# Editing a minibinder against an Acinetobacter lipoprotein

The target is a lipoprotein from an unclassified Acinetobacter, possibly just one domain of it. The site is a mostly helical surface with an adjoining loop, mixing hydrophobic and charged side chains.

Target sequence: MKINIFIPVVMILSILGCQKETDNIYSTLEFNHVNKKILDYLNVLDSVYSAKEEKVKILCTSYPYLYRYEYIPALLKVVPDKYNKENLLNELDFTMQYYQDKLRIDCHHLIVNKAITS

The 75-residue starting binder: SLEEAKEKFREISKEYKSMDGEEVNKALEELLESIPLEELEEFGESIIEETENVEILAIFTIVYDRVKRKKMKKQ

The binder's fourth helix lies across the site, from target Thr28 and Phe31 to Phe94 and Tyr98, while residues in and between its first two helices meet loop residues Lys82 and Tyr83. All structures and outcomes here are computed, and none is measured. Each trial edits the best design so far, called the template. Edited residues always belong to the binder.

## Trial 1: Asn25 to Arg, Ile48 to Tyr

In the binder's second helix, Asn25 hydrogen-bonds to and rests against target Tyr83. Ile48, in the third, has no consistent contact.

The pair is superior by the score and becomes the template. Arg25 stays against Tyr83 and hydrogen-bonds to the target's Lys82 backbone, while Tyr48 finds no steady partner and binder Arg69 leaves target Phe94. Arginine's reach may help, though neither edit is isolated.

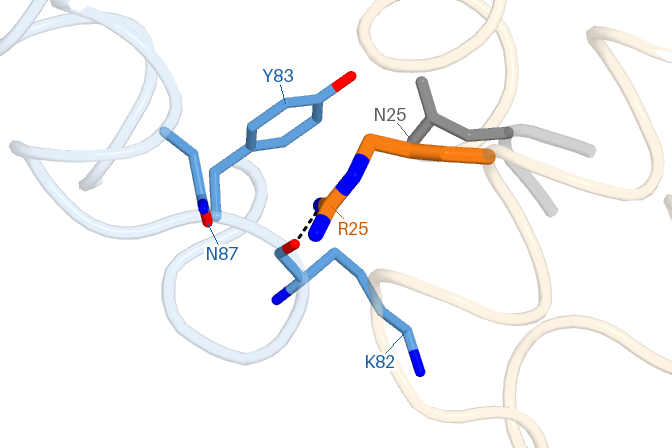
Asn25 to Arg near target Lys82, Tyr83 and Asn87, with the old side chain gray, the new one orange and target residues blue. These views use one predicted model apiece and draw its polar contacts as dashes; some don't hold up in repeat predictions, and the text doesn't count them.

## Trial 2: Arg25 to Lys

This edit keeps the positive charge where Arg25 holds the target's Lys82 backbone and Tyr83.

The result is a large predicted loss. Lys25 only grazes Tyr83 and lacks the hydrogen bond, although binder Arg69 gains a salt bridge to target Asp46. Charge alone seems insufficient: arginine's flat guanidinium group probably suits both the ring and the backbone. Arg25 stays.

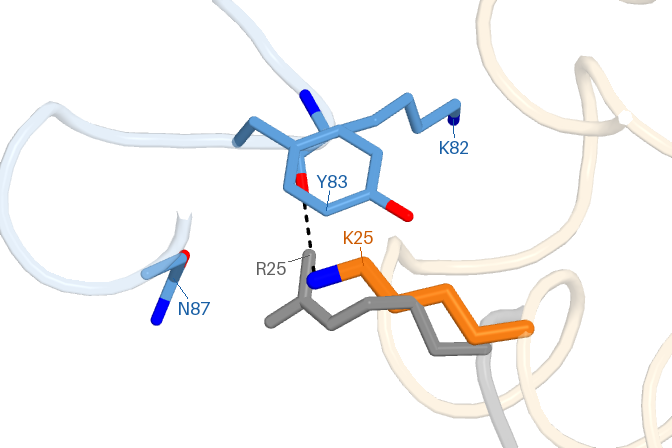
Arg25 to Lys beside target Lys82, Tyr83 and Asn87.

## Trial 3: Tyr16 to Phe, Gly44 to Gln, Tyr64 to Phe, Asp65 to Asn

Tyr16, in the first helix, hydrogen-bonds through its backbone to target Lys82. The other three have no regular partners.

This variant scores above the template and replaces it. Phe16 keeps the bond and adds packing against Lys82, Asn65 brushes target Leu42, and Gln44 and Phe64 stay clear. Elsewhere, the binder's Lys17 backbone bonds to Lys82, and its Arg69 engages target Asp46 and Phe94. Both ends of the interface appear better seated, but no single edit can take the credit.

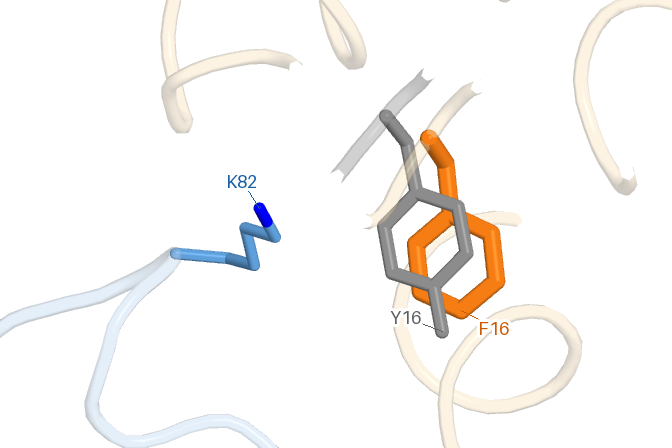
Tyr16 to Phe beside target Lys82.

## Trial 4: Met19 to Ala

Met19 sits in a binder loop, its backbone hydrogen-bonded to target Lys82.

Shortening it is predicted to impair binding, so it is retained. Ala19 makes the same bond, leaving the loss unexplained by the contacts. Methionine may help support the loop.

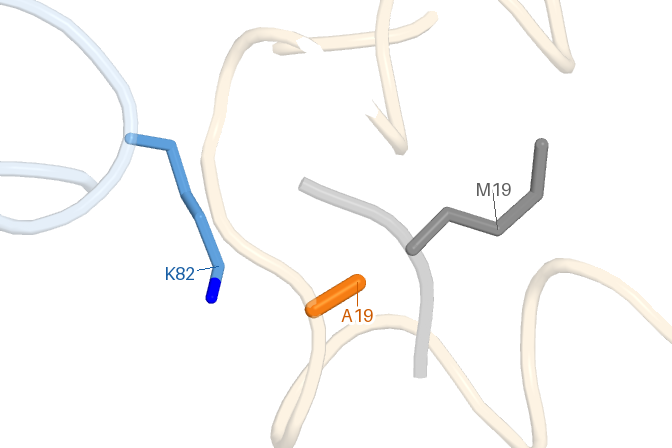
Met19 to Ala beside target Lys82.

## Trial 5: Val54 to Trp

Val54, on the fourth helix, nestles among target Thr28, Phe31 and Val78.

The variant is inferior by the score and is dropped. Trp54 keeps only Thr28, and neighboring binder Glu55 loses Val78. The indole is probably too bulky for a recess that valine fits.

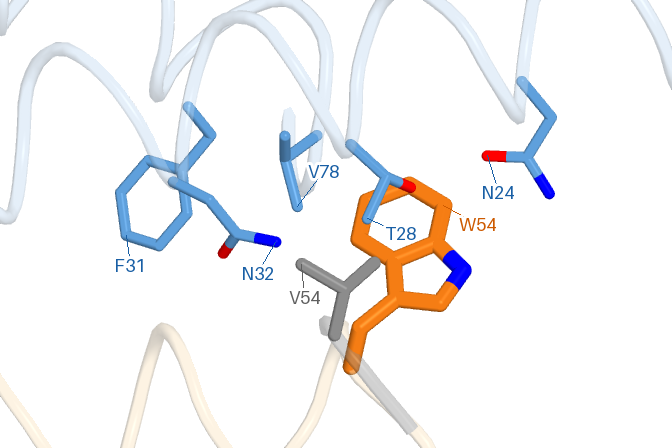
Val54 to Trp among target Asn24, Thr28, Phe31, Asn32 and Val78.

## Trial 6: Lys17 to Glu, Glu55 to Lys

Two charges are reversed. The backbone of Lys17 bonds to target Lys82, and Glu55 lies against target Val78 and Val79.

The score is essentially unchanged, and the template stands. Glu17 keeps the backbone bond despite approaching the like charge of target Asp81, and Lys55 covers both valines. Neither contact seems to need a particular charge, though opposing effects could cancel.

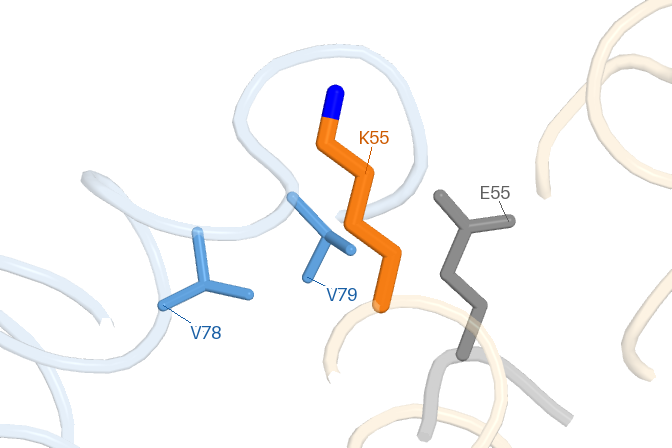
Glu55 to Lys beside target Val78 and Val79.

## Trial 7: Gly21 to Tyr, Arg25 to Val, Arg69 to Val, Met72 to Asp

Gly21 skims target Asp81 and Lys82, and Arg25 holds Lys82 and Tyr83. On the fourth helix, Arg69 pairs with target Asp46, lies against Phe94 and Tyr98, and hydrogen-bonds to Tyr99. Met72 lightly touches Asp46, Tyr98 and Lys102.

By the model, this variant is far less likely to bind, and it is discarded. It cannot be placed reliably, so its contacts are unknown. Removing arginines at both ends of the interface is a plausible cause, but the other edits may contribute.

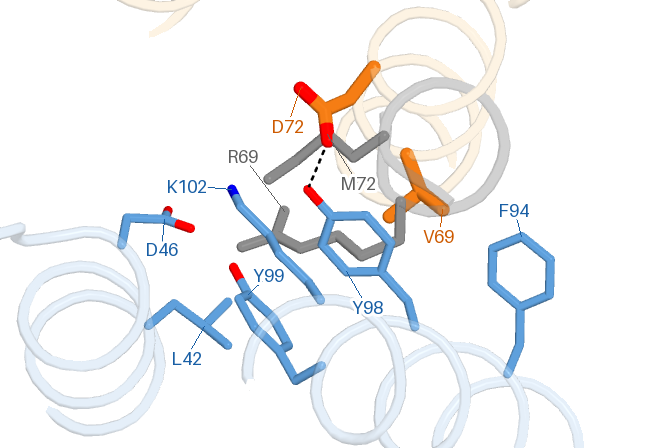
Arg69 to Val and Met72 to Asp near target Leu42, Asp46, Phe94, Tyr98, Tyr99 and Lys102.

## Trial 8: Glu55 to Val, Arg69 to Asn

Glu55 covers target Val78 and Val79, while Arg69 links Asp46 with Phe94, Tyr98 and Tyr99.

The pair scores far below the template and is set aside. No dependable binding arrangement emerges. Asparagine lacks arginine's reach and charge, and valine is less suited to a helix than glutamate, so either could be responsible.

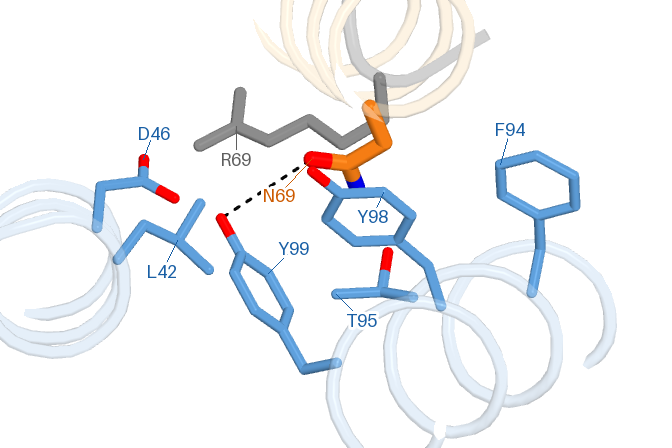
Arg69 to Asn near target Leu42, Asp46, Phe94, Thr95, Tyr98 and Tyr99.

## Trial 9: Lys70 to Met

Lys70, on the fourth helix, leans on target Phe94.

The prediction hardly moves, so lysine stays. Met70 leans on the same ring, suggesting that this contact uses the side chain's nonpolar length more than its charge.

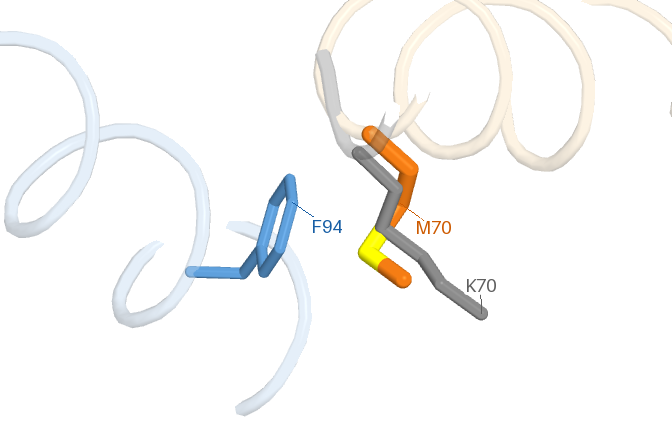
Lys70 to Met beside target Phe94.

## Trial 10: Phe16 to Tyr

This restores the starting residue where Phe16 rests against target Lys82 and bonds to it through the backbone.

The variant scores level with the template, which is kept. Tyr16 makes both contacts, although binder Lys17 loses its bond to Lys82 and binder Lys73 leaves target Tyr98. Either ring seems acceptable, so removing the hydroxyl probably does not explain trial 3's gain by itself.

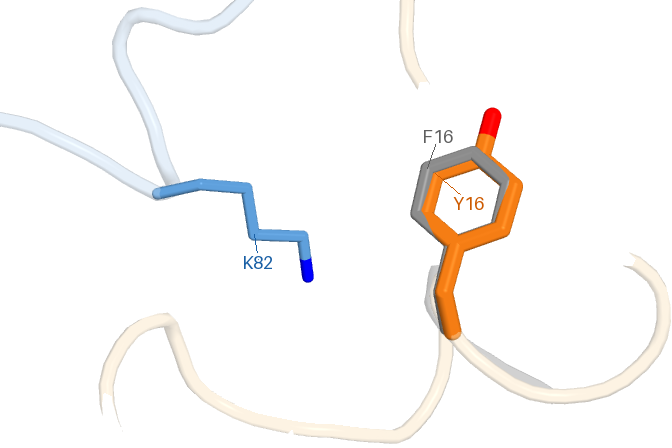
Phe16 to Tyr beside target Lys82.

## Trial 11: Met19 to Ala, Tyr48 to Phe, Val54 to Tyr, Glu55 to Gln

Met19's backbone bonds to target Lys82, and Tyr48 now grazes Asn35. Val54 meets Thr28, Phe31 and Val78, with Glu55 against Val78 and Val79.

Together the edits bring a large predicted loss, and none is kept. Ala19 retains its bond, Phe48 has no steady contact, and Tyr54 loses Phe31. Gln55 covers both valines and adds a hydrogen bond to the Val78 backbone. Binder Lys17 and Lys73 lose Lys82 and Tyr98, respectively. Trials 4 and 5 make Ala19 and the large ring at 54 reasonable suspects.

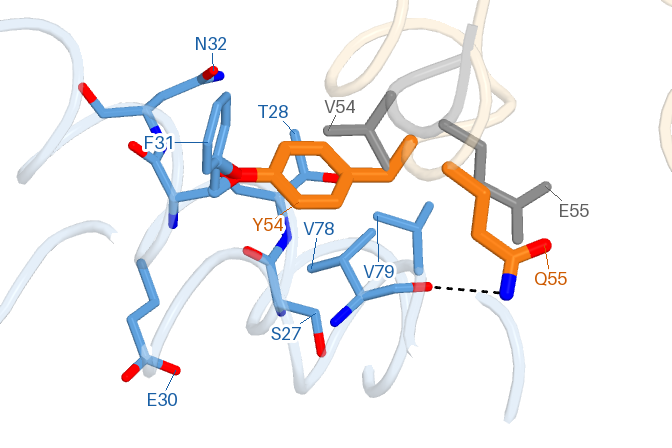
Val54 to Tyr and Glu55 to Gln near target Ser27, Thr28, Glu30, Phe31, Asn32, Val78 and Val79.

## Trial 12: Lys17 to Arg, Tyr48 to Met, Ile59 to Leu, Arg66 to Ala

Lys17's backbone bonds to target Lys82, and Tyr48 brushes Asn35. On the fourth helix, Ile59 fits against target Val79, Lys82 and Tyr83, while Arg66 lies along Glu91 and Phe94 and forms a salt bridge with the glutamate.

The combination is far inferior by the score and is dropped. Its placement is too uncertain to read contacts. Reshaping residue 59 and removing the salt bridge could both matter, but the effects cannot be separated.

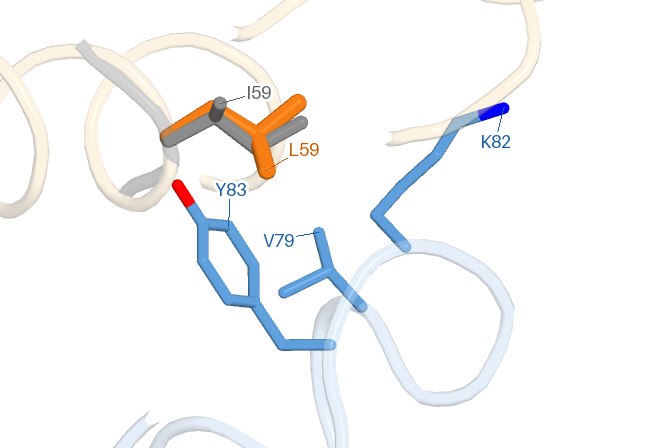
Ile59 to Leu beside target Val79, Lys82 and Tyr83.

## Trial 13: Thr61 to Gln

Thr61, on the fourth helix, only just reaches target Asn35 and Tyr71.

This edit is predicted to improve binding and joins the template. Gln61 settles against target Leu39. Its longer side chain probably spans a gap that threonine leaves open, and glutamine is also more comfortable in a helix.

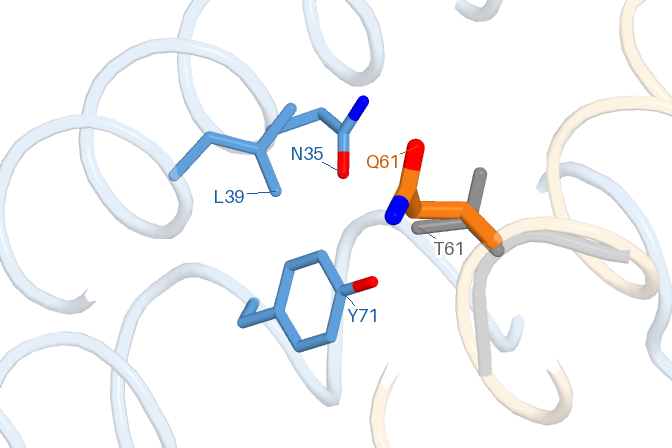
Thr61 to Gln near target Asn35, Leu39 and Tyr71.

## Trial 14: Arg66 to Val

Arg66 forms a salt bridge with target Glu91 and rests on Phe94.

With valine, the design is less likely to bind, by the model, so arginine remains. Val66 touches both residues but cannot pair with the charge, and binder Ile62 loses Glu91. Packing alone apparently does not replace the salt bridge.

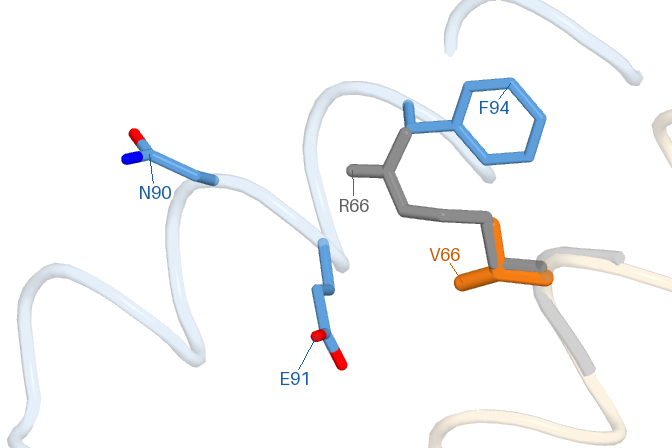
Arg66 to Val near target Asn90, Glu91 and Phe94.

## Trial 15: Ala58 to Ser, Gln61 to Lys, Arg69 to Tyr, Met72 to Val

Ala58 sits against target Phe31, and Gln61 against Leu39. Arg69 now touches Leu42 as well as Asp46, Phe94, Tyr98 and Tyr99, while Met72 skims Asp46, Tyr98 and Lys102.

The variant falls far below the template by the score and is not kept. The binder sits differently: Ser58 bonds to target Asn35, and Lys61 meets Leu42 and pairs with Asp46. Tyr69 lies on Phe94 and Tyr98 and bonds to Asp101, while Val72 has no lasting contact. These new bonds apparently fail to make up for the original fit, with no one edit clearly to blame.

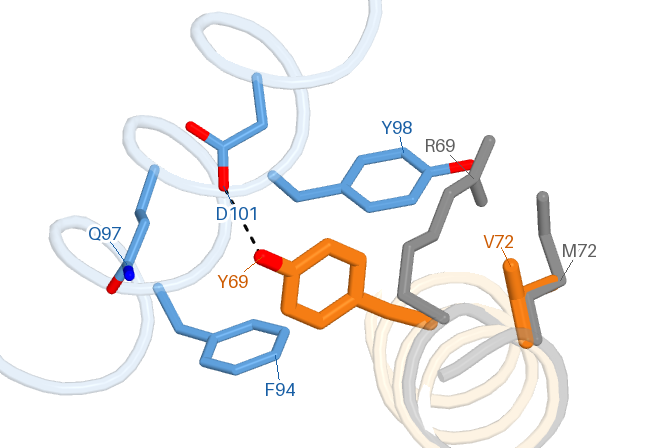
Arg69 to Tyr and Met72 to Val near target Phe94, Gln97, Tyr98 and Asp101, with the template superimposed on the variant's pose.

## Trial 16: Glu55 to Met

Methionine replaces the glutamate lying against target Val78 and Val79.

The edit is predicted to impair binding severely, and Glu55 stays. The model finds no trustworthy placement, so contacts offer no explanation. Since lysine is tolerated in trial 6, while the valine and glutamine variants also fare badly, this position may prefer a long, charged side chain. Those three come with other edits, so the inference is tentative.

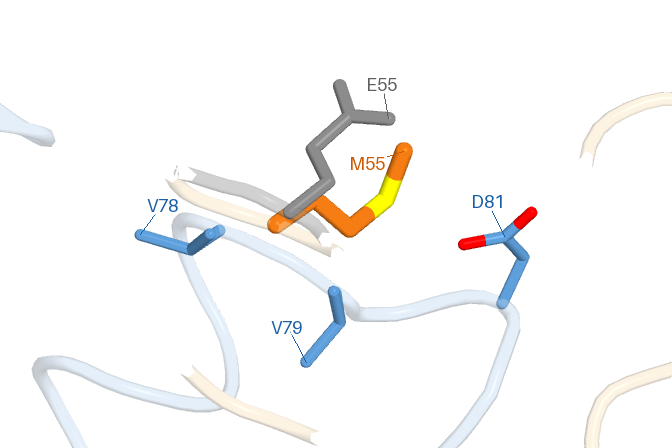
Glu55 to Met near target Val78, Val79 and Asp81, with the variant superimposed on the template's pose.

## The resulting design

The best design is trial 13's, which scores far above the start and has a confidently predicted interface. It carries Tyr16 to Phe, Asn25 to Arg, Gly44 to Gln, Ile48 to Tyr, Thr61 to Gln, Tyr64 to Phe and Asp65 to Asn. In this model, binder Tyr48 also hydrogen-bonds to target Asn35.

Final sequence: SLEEAKEKFREISKEFKSMDGEEVRKALEELLESIPLEELEEFQESIYEETENVEILAIFQIVFNRVKRKKMKKQ

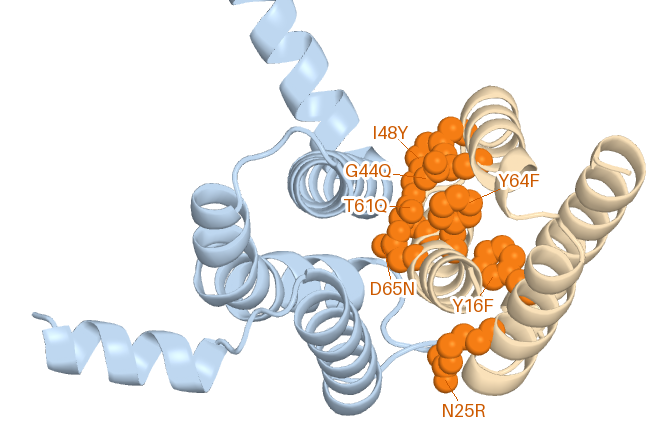
The whole final complex, with the target pale blue, the binder pale orange and side chains that differ from the start as orange spheres.

## What this target wants

At the target's loop, the predictions favor binder Arg25 against Lys82 and Tyr83, with the backbones of residues 16, 17 and 19 bonding to Lys82. Either Phe or Tyr serves at 16, and Met is preferred to Ala at 19.

Along the fourth helix, they favor compact Val54 near target Phe31, Gln61 reaching Leu39, and Arg66 pairing with Glu91. Binder Ala58, Ile59 and Ile62 supply nonpolar packing, though none is tested alone. Arg69 links target Asp46 to the aromatic patch, and every variant replacing it scores far lower, always alongside other edits. Position 70 accepts Lys or Met, while 55 appears to suit Glu or possibly Lys.

The predictions argue against lysine at 25, large rings at 54, methionine at 55, and trading the interface arginines for short, uncharged side chains.